Antibody Fv design against a 4-oxalocrotonate tautomerase domain-containing protein from Micrococcaceae

Target sequence: MPHPYPQVLDVQVKDAKTKDTAISTAVQELIPEAVRSRTGISVTRRSITDFQVAVDVSVPCGEIHERVRI

Starting Fv, with heavy chain (HC) and light chain (LC) each numbered sequentially: VH: EVQLVESGGDLVKPGGSLKLSCAASGFTVSSYWMSWVRQTPDKRLEWVATIFGIGGTTYYPDTVKGRFTISRDNAKNTLYLQMSSLKSEDTAMYYCTRWPPATKFFYLYMEYWGQGTSVTVSS VL: NIMMTQSPSSLAVSAGEKVTMNCKSSQSLLLPPFGKNLLAWYQQKPGQSPKLLIYWASTRASGVPDRFTGSGSGTDFTLTISSVQTEDLAVYYCHQTDPFSANTFGGGTKLEIK

Computed backbone of the complex, before any changes:
Amino acid sequence: MPHPYPQVLDVQVKDAKTKDTAISTAVQELIPEAVRSRTGISVTRRSITDFQVAVDVSVPCGEIHERVRI
Amino acid sequence: EVQLVESGGDLVKPGGSLKLSCAASGFTVSSYWMSWVRQTPDKRLEWVATIFGIGGTTYYPDTVKGRFTISRDNAKNTLYLQMSSLKSEDTAMYYCTRWPPATKFFYLYMEYWGQGTSVTVSS
Amino acid sequence: NIMMTQSPSSLAVSAGEKVTMNCKSSQSLLLPPFGKNLLAWYQQKPGQSPKLLIYWASTRASGVPDRFTGSGSGTDFTLTISSVQTEDLAVYYCHQTDPFSANTFGGGTKLEIK
Repeated sequence: MPHPYPQVLDVQVKDAKTKDTAISTAVQELIPEAVRSRTGISVTRRSITDFQVAVDVSVPCGEIHERVRI
Repeated sequence: EVQLVESGGDLVKPGGSLKLSCAASGFTVSSYWMSWVRQTPDKRLEWVATIFGIGGTTYYPDTVKGRFTISRDNAKNTLYLQMSSLKSEDTAMYYCTRWPPATKFFYLYMEYWGQGTSVTVSS
Repeated sequence: NIMMTQSPSSLAVSAGEKVTMNCKSSQSLLLPPFGKNLLAWYQQKPGQSPKLLIYWASTRASGVPDRFTGSGSGTDFTLTISSVQTEDLAVYYCHQTDPFSANTFGGGTKLEIK
């Protein structure tokens, strides 16, 4: 299916100074698909440095929800 | 402080080419959705290009697709619009815009606008 | 493409009067289940670039005076200025902001102050 928009991005944060920017950039990449599919976006911390940013049906469309899954 | 300063607008003949620049300060261009919007002489606003994401995905309306290319140079913190095959209908003030960062909600609007650079396409 | 139509194209009022201007889209801008409309309003004063006033059809941007009110949902939207000030001389634009669609602007409403 030719969807040029990603649905999931894995983000590895190099330091605390760039964390918020890296996560916000990844979220912005997913917004077009989230709007198309009428869903929200989850930001899941998997470790100190690793996050998963995903289009997520359990998150209300238009919202970005942070989670921890360690 | 966020600033966007466009430059490179000029008088060009139909069929010509022109490259516009938007120098950004106060933020990193690669971290935000950036767009070009033009205002024609009748004061109508028309979106003409967007670039976003880590990979720099680009979007265009059909009116300019294939003729205009949005790009950025992250080292210079500068956004570009390469225009080719210019037509009289491309005559406009060209604005560089930045969309807001993504936080808790989809904040979808053009948050910052530059002062514009003028392009005239005339014989 | 979503067509955006604004009315009236221009109007003139005295300071202190109430002003209402309309924006209509060819398709619904409501984003269920979010419950927000992907519509923004911008103000462009003479010689200036556009400035954000309202997003999500009815939410005022930071620093925007309370006299500016956005309302409406779906395809019909309204910007109201409850008591016009002389500095409100501008052209007002609505904007459908769906990033998946080719985002489009209305043709503008020019507000003049007598």

All structures and binding outcomes here are computed, not measured.

1. Per the model, swapping HC leucine 108 to valine, LC leucine 31 to lysine and LC phenylalanine 100 to arginine probably impairs recognition severely. The starting design remains the template, the best so far. Its LC Leu31 and Phe100 lie against target Arg38 and Arg36, respectively, so the new positive charges may be repelled. The candidate has no reliable pose to confirm this.

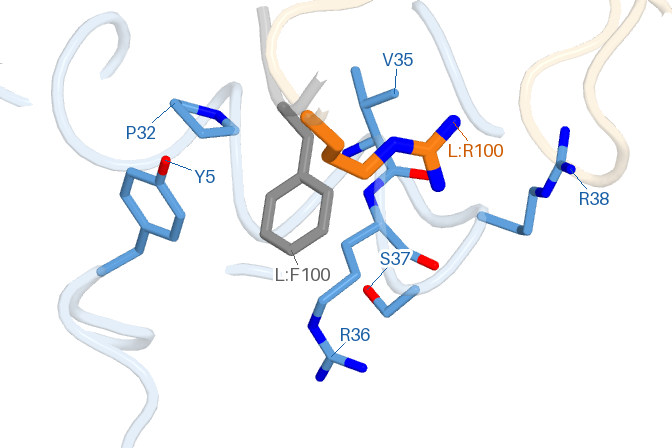
LC phenylalanine 100 to arginine, overlaid on the earlier pose near target Tyr5 and Arg36, with the old side chain gray, the new one orange and target residues blue. The close-ups each come from a single predicted structure, whose polar contacts are dashed; a bond that most other predictions lack is treated as absent in the text.

2. When HC phenylalanine 52 to leucine, phenylalanine 106 to tyrosine and leucine 108 to glycine enter the template, predicted binding declines steeply, with no dependable pose. In CDR-H3, Phe106 nestles among target Ile31, Ala34, Val35, Ile41 and Ile64, and Leu108 also covers target Ile31. Adding a hydroxyl and deleting a side chain may both disturb this greasy patch.

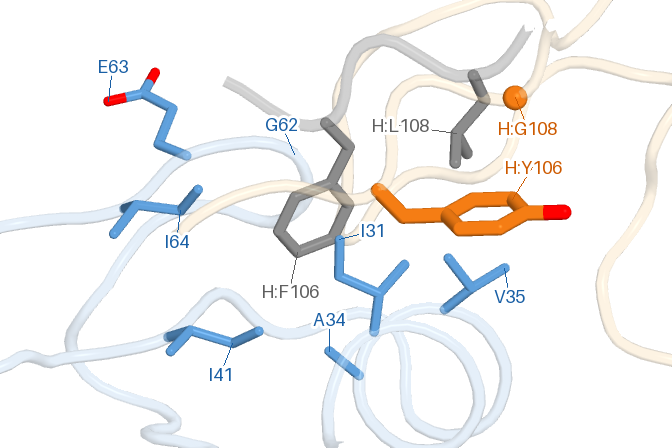
HC phenylalanine 106 to tyrosine and leucine 108 to glycine, overlaid on the earlier pose near target Ile31, Val35 and Ile41.

3. The candidate with HC phenylalanine 52 to leucine, HC proline 101 to arginine and LC aspartate 98 to histidine is predicted to bind tighter and becomes the template. Pro101 only grazes the target helix, whereas Arg101 lies along it and hydrogen-bonds to Ser24, Thr25 and the Thr21 backbone. That reach may outweigh the backbone bonds lost at HC Pro100 and Ala102. HC Leu52 keeps target Glu29 but gives up Tyr5 and Pro32, while LC position 98 stays peripheral.

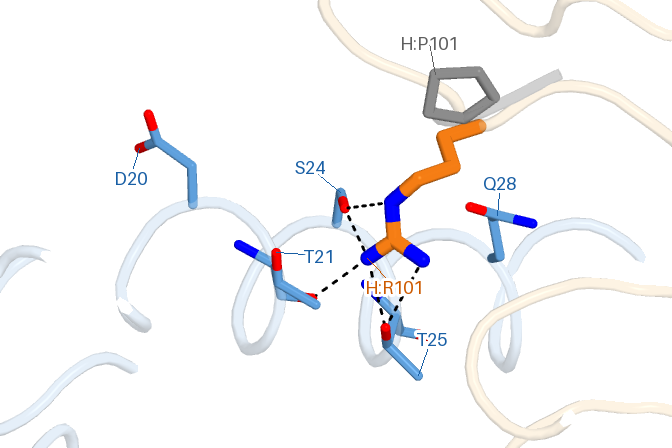
HC proline 101 to arginine, beside target Thr21, Ser24 and Thr25.

4. Per the model, swapping HC glycine 53 to serine, HC arginine 101 to proline and LC proline 33 to glycine probably impairs recognition. Ser53 gains hydrogen bonds to target Thr25 and Glu29, and LC Gly33 merely brushes target Cys61. The arginine's bonds to the helix disappear, which supports its value, though the reversal is not tested alone.

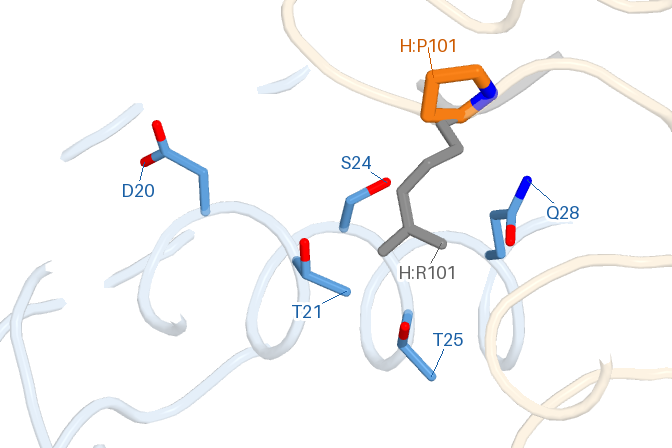
HC arginine 101 to proline, beside target Thr21, Ser24 and Thr25.

5. With HC serine 31 to glutamine, tryptophan 33 to alanine and alanine 102 to aspartate in the template, computed binding falls sharply, and no convincing pose emerges. Ser31 and Ala102 make only glancing contact, but Trp33 in CDR-H1 covers target Gln28, Ile31 and Pro32. Losing that broad ring is a plausible cause.

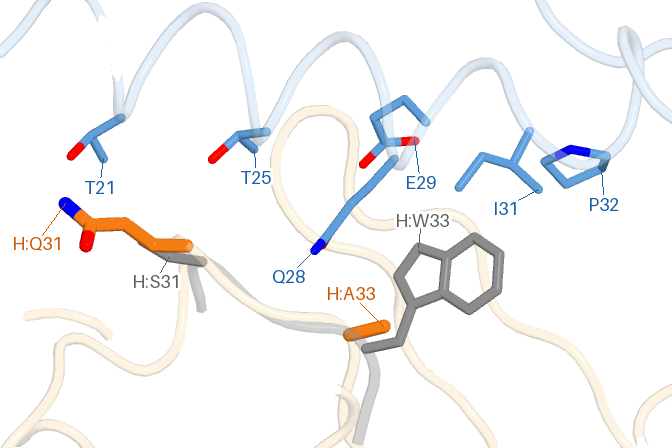
HC tryptophan 33 to alanine and serine 31 to glutamine, near target Thr25, Gln28, Ile31 and Pro32.

6. Against the template, the HC arginine 101 to histidine and phenylalanine 106 to leucine candidate is predicted to bind far more weakly. Its pose is uncertain. Histidine lacks arginine's reach along the helix, and leucine may underfill the hydrophobic site around target Ile31 and Val35.

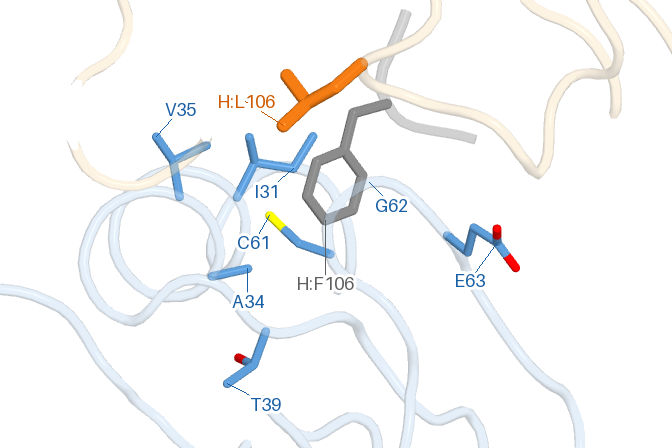
HC phenylalanine 106 to leucine, near target Ile31, Val35 and Gly62.

7. Per the model, swapping HC isoleucine 54 to glutamine and phenylalanine 105 to asparagine probably weakens recognition. Gln54 in CDR-H2 still meets target Thr25 but loses Ala26 and the backbone bond to Glu29. Asn105 scarcely reaches target Glu63, where the ring rested. Both polar replacements appear to sacrifice useful packing.

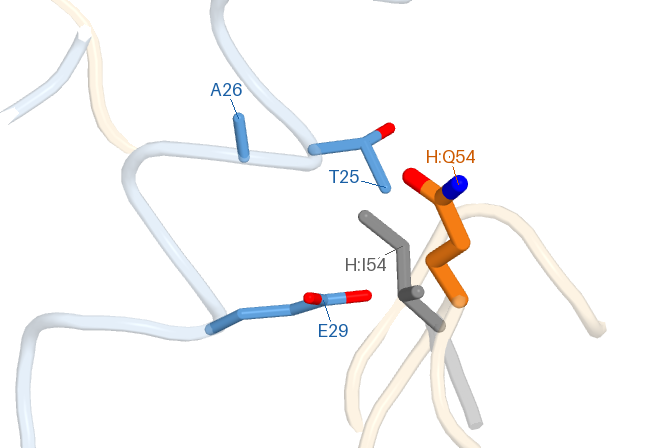
HC isoleucine 54 to glutamine, near target Thr25, Ala26 and Glu29.

8. When HC alanine 102 to serine and LC proline 99 to serine are introduced, predicted binding improves, and this candidate becomes the template. Ala102 only skims the helix, while Ser102 hydrogen-bonds to target Gln28 through both backbone and side chain. This likely offsets LC Ser99 letting go of target Pro32 and Val35, and HC Leu52 of target Glu29.

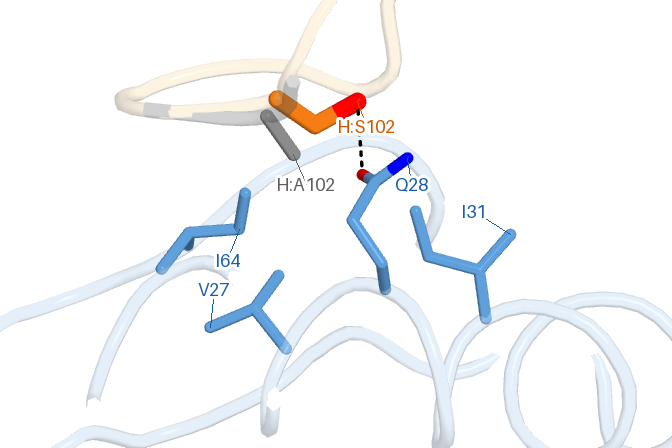
HC alanine 102 to serine, near target Val27, Gln28 and Ile31.

9. The HC threonine 103 to tyrosine and lysine 104 to methionine candidate binds much more weakly in the prediction, without a settled pose. In the template, Thr103 grazes target Ile64 and Lys104 pairs with it backbone to backbone. A bulky ring next door or the lost charge might upset that pairing.

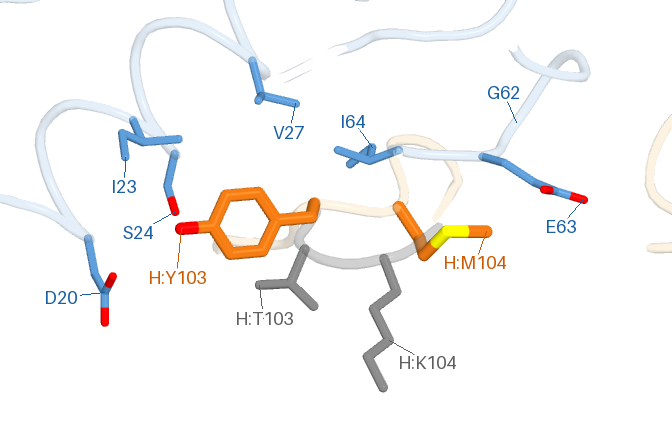
HC threonine 103 to tyrosine and lysine 104 to methionine, near target Glu63 and Ile64.

10. Per the model, swapping HC tryptophan 33 to glutamate and arginine 101 to histidine probably damages recognition badly. No trustworthy pose results. Trp33 bonds to the target Gln28 backbone and shields Ile31 and Pro32, a nonpolar surface ill suited to a carboxylate. Arginine's long reach is also lost again.

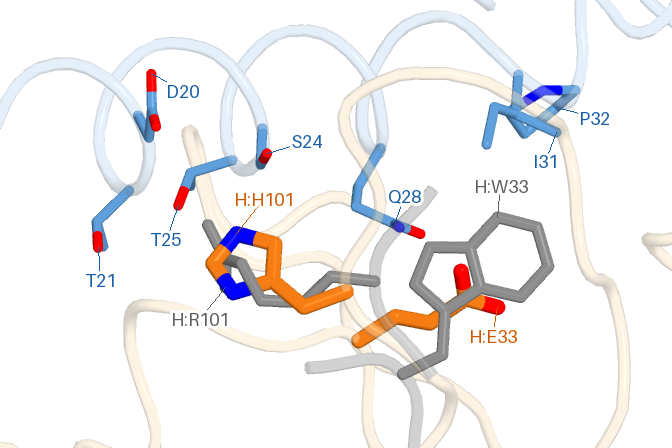
HC arginine 101 to histidine and tryptophan 33 to glutamate, near target Ser24, Gln28 and Pro32.

11. Once HC valine 29 to phenylalanine and isoleucine 54 to leucine are added, modelled binding improves, giving a new template. Leu54 retains isoleucine's contacts and also packs against target Glu29. Position 29 has no steady target contact before or after, but may shift CDR-H1: HC Thr28 now meets target Thr21, and HC Ser31 bonds to target Thr25. HC Leu52 regains target Glu29, while HC Arg101 loses its Thr21 packing and Ser24 bond.

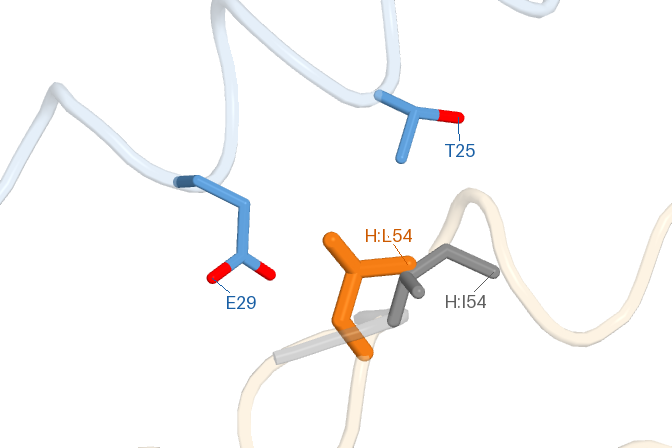
HC isoleucine 54 to leucine, beside target Thr25 and Glu29.

12. Relative to the template, the HC phenylalanine 105 to leucine and leucine 108 to arginine candidate is expected to bind far more weakly. It finds no credible pose. The ring resting on target Glu63 is gone, and a long charged side chain near target Ile31 may intrude on the hydrophobic patch.

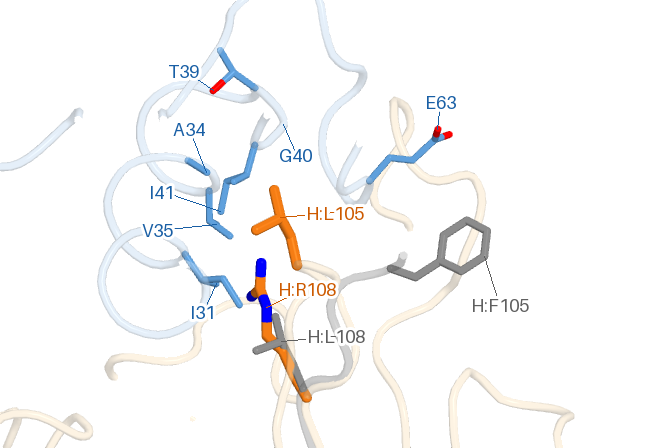
HC phenylalanine 105 to leucine and leucine 108 to arginine, overlaid on the earlier pose near target Ile31 and Glu63.

13. Per the model, swapping HC serine 30 to glycine, serine 102 to arginine and phenylalanine 106 to tyrosine probably impairs recognition greatly. Position 30 stays marginal. Tyr106 keeps phenylalanine's contacts and even bonds to the target Thr39 backbone. However, Arg102 forfeits the bonds to target Gln28, and CDR-L1 loses target Val35 and Pro60, which may explain the drop.

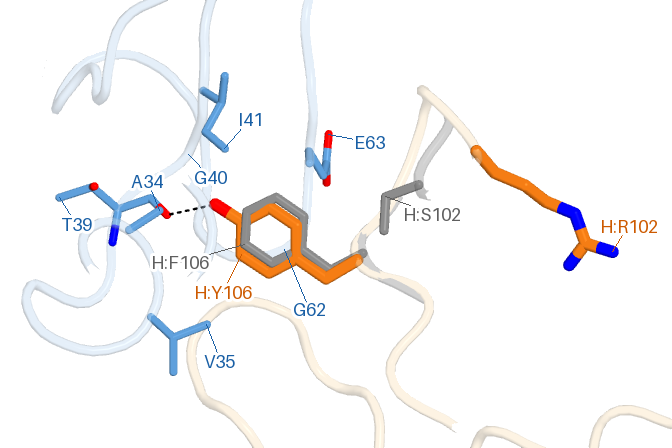
HC phenylalanine 106 to tyrosine and serine 102 to arginine, with target Val35, Thr39 and Ile41.

14. When HC serine 31 to tyrosine and leucine 108 to arginine go into the template, predicted binding declines heavily and the pose becomes unreliable. Tyrosine may be too large to reproduce serine's bond to target Thr25. Arg108 again puts charge near target Ile31, so either swap could be responsible.

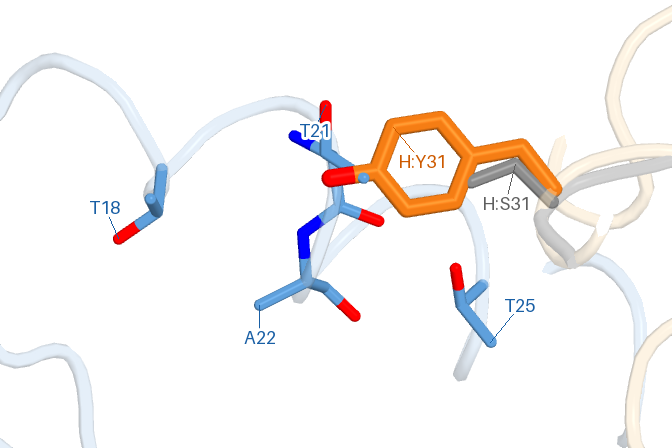
HC serine 31 to tyrosine, overlaid on the earlier pose near target Thr21 and Thr25.

15. The candidate with HC lysine 104 to methionine, phenylalanine 105 to asparagine and phenylalanine 106 to leucine is computed to bind much more weakly than the template. Met104 touches target Gly62 and Ile64, but Asn105 leaves Glu63 and Leu106 only brushes Ile31 and Val35. The backbone pairings with target Gly62 and Ile64 both vanish, suggesting that these side chains help hold the loop against the strand.

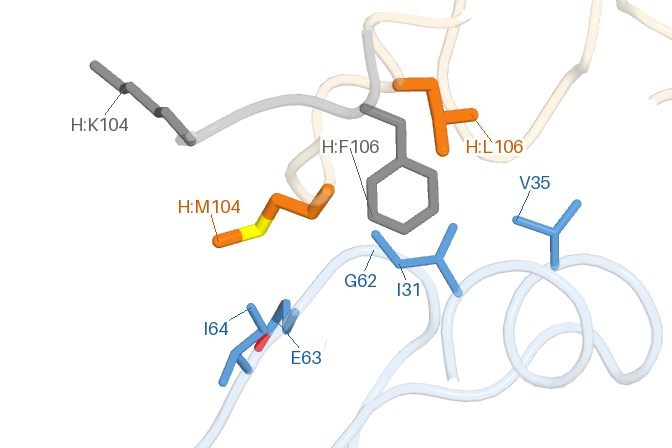
HC phenylalanine 106 to leucine and lysine 104 to methionine, with the old binder overlaid on the new pose near target Ile31, Gly62 and Ile64.

16. Per the model, swapping HC glycine 53 to leucine and leucine 108 to phenylalanine probably reduces recognition. Both add packing, Leu53 on target Thr25 and Gln28, and Phe108 on target Ile31 and Val35. Yet the Gly53 backbone bond to target Glu29 goes, as does the HC Trp33 bond to target Gln28. The extra bulk may unseat neighboring contacts.

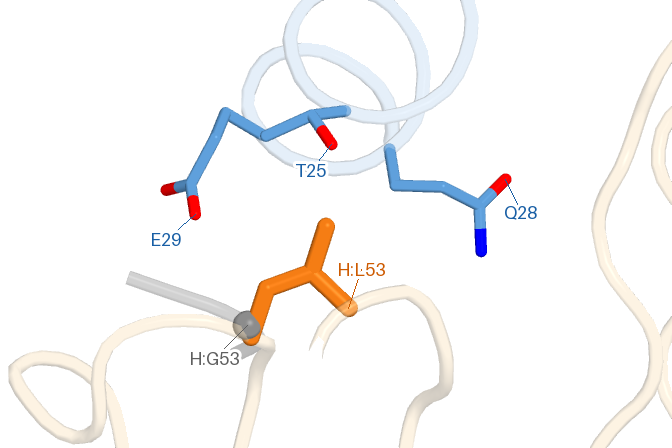
HC glycine 53 to leucine, beside target Thr25, Gln28 and Glu29.

17. With HC threonine 103 to serine and phenylalanine 105 to tyrosine introduced, predicted binding holds about steady, and the template stays. Ser103 grazes target Ile64 as threonine does, and Tyr105 rests on target Glu63 like phenylalanine. Keeping the ring seems to preserve this contact.

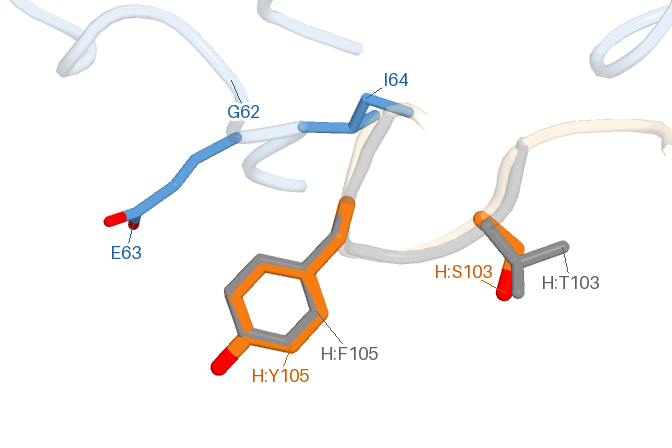
HC phenylalanine 105 to tyrosine and threonine 103 to serine, beside target Glu63 and Ile64.

18. The candidate carrying HC lysine 104 to arginine, HC phenylalanine 106 to tryptophan and LC proline 33 to glycine is predicted to bind more weakly than the template. Both backbone pairings survive, and Trp106 extends to target Thr39, Gly40 and Cys61. But LC Gly33 gives up packing on target Pro60 and Cys61, and LC Leu31 loses target Val35 and Arg38. The larger ring or the more flexible loop may displace CDR-L1.

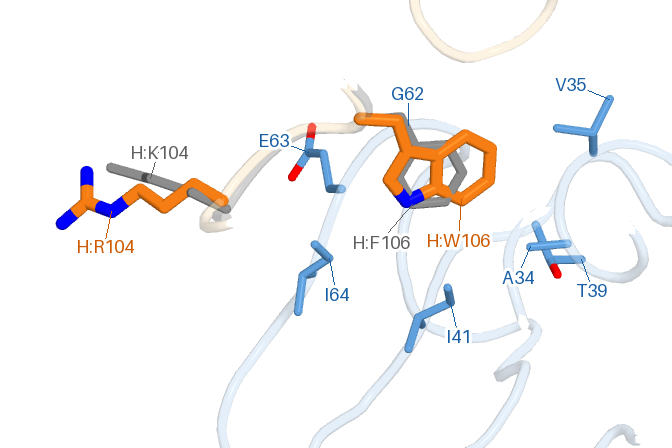
HC phenylalanine 106 to tryptophan and lysine 104 to arginine, near target Val35, Thr39 and Ile64.

The best design is candidate 11, which also carries the swaps from candidates 3 and 8. It has a confidently modelled interface and is predicted to bind far better than the start.

Final sequence: VH: EVQLVESGGDLVKPGGSLKLSCAASGFTFSSYWMSWVRQTPDKRLEWVATILGLGGTTYYPDTVKGRFTISRDNAKNTLYLQMSSLKSEDTAMYYCTRWPRSTKFFYLYMEYWGQGTSVTVSS VL: NIMMTQSPSSLAVSAGEKVTMNCKSSQSLLLPPFGKNLLAWYQQKPGQSPKLLIYWASTRASGVPDRFTGSGSGTDFTLTISSVQTEDLAVYYCHQTHSFSANTFGGGTKLEIK

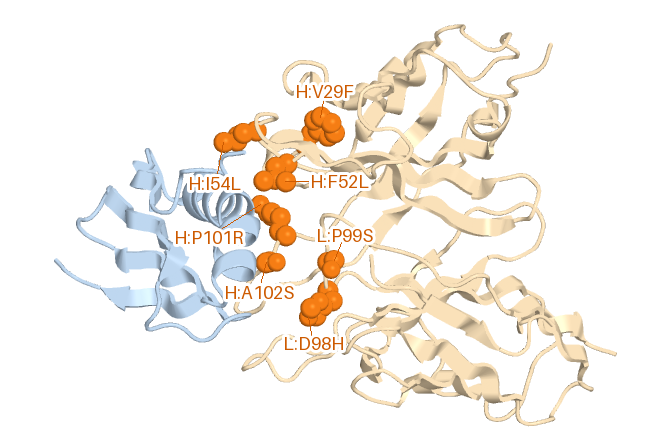
The final complex, with the target pale blue, the binder pale orange and side chains that differ from the start as orange spheres.

The predictions favor a binder that grips the target's helix and neighboring strand together, although swaps made in groups leave each position's role an inference. On the hydrophobic patch formed by target Ile31, Ala34, Val35, Ile41 and Ile64, they favor phenylalanine at HC 106, with leucine nearby at HC 108. HC Lys104 and Phe106 pair backbones with target Ile64 and Gly62, and between them HC 105 suits either phenylalanine or tyrosine.

Along the helix, the favored set is HC Trp33 over target Ile31 and Pro32, small serines at HC 31 and 102 bonding to target Thr25 and Gln28, and a long arginine at HC 101 against target Ser24. HC Leu52 and Leu54 pack on target Glu29, with glycine between them. LC Leu31, Pro33 and Phe34 cover target Arg38 and the Pro60 to Gly62 loop, while LC Phe100 covers target Pro32 and Val35.

The predictions argue against removing the rings at HC 33, 105 and 106, placing charge beside the hydrophobic patch, and enlarging HC 31, 53 or 102 beyond the favored small residues. Added contacts do not reliably help when existing hydrogen bonds or light-chain packing are lost with them.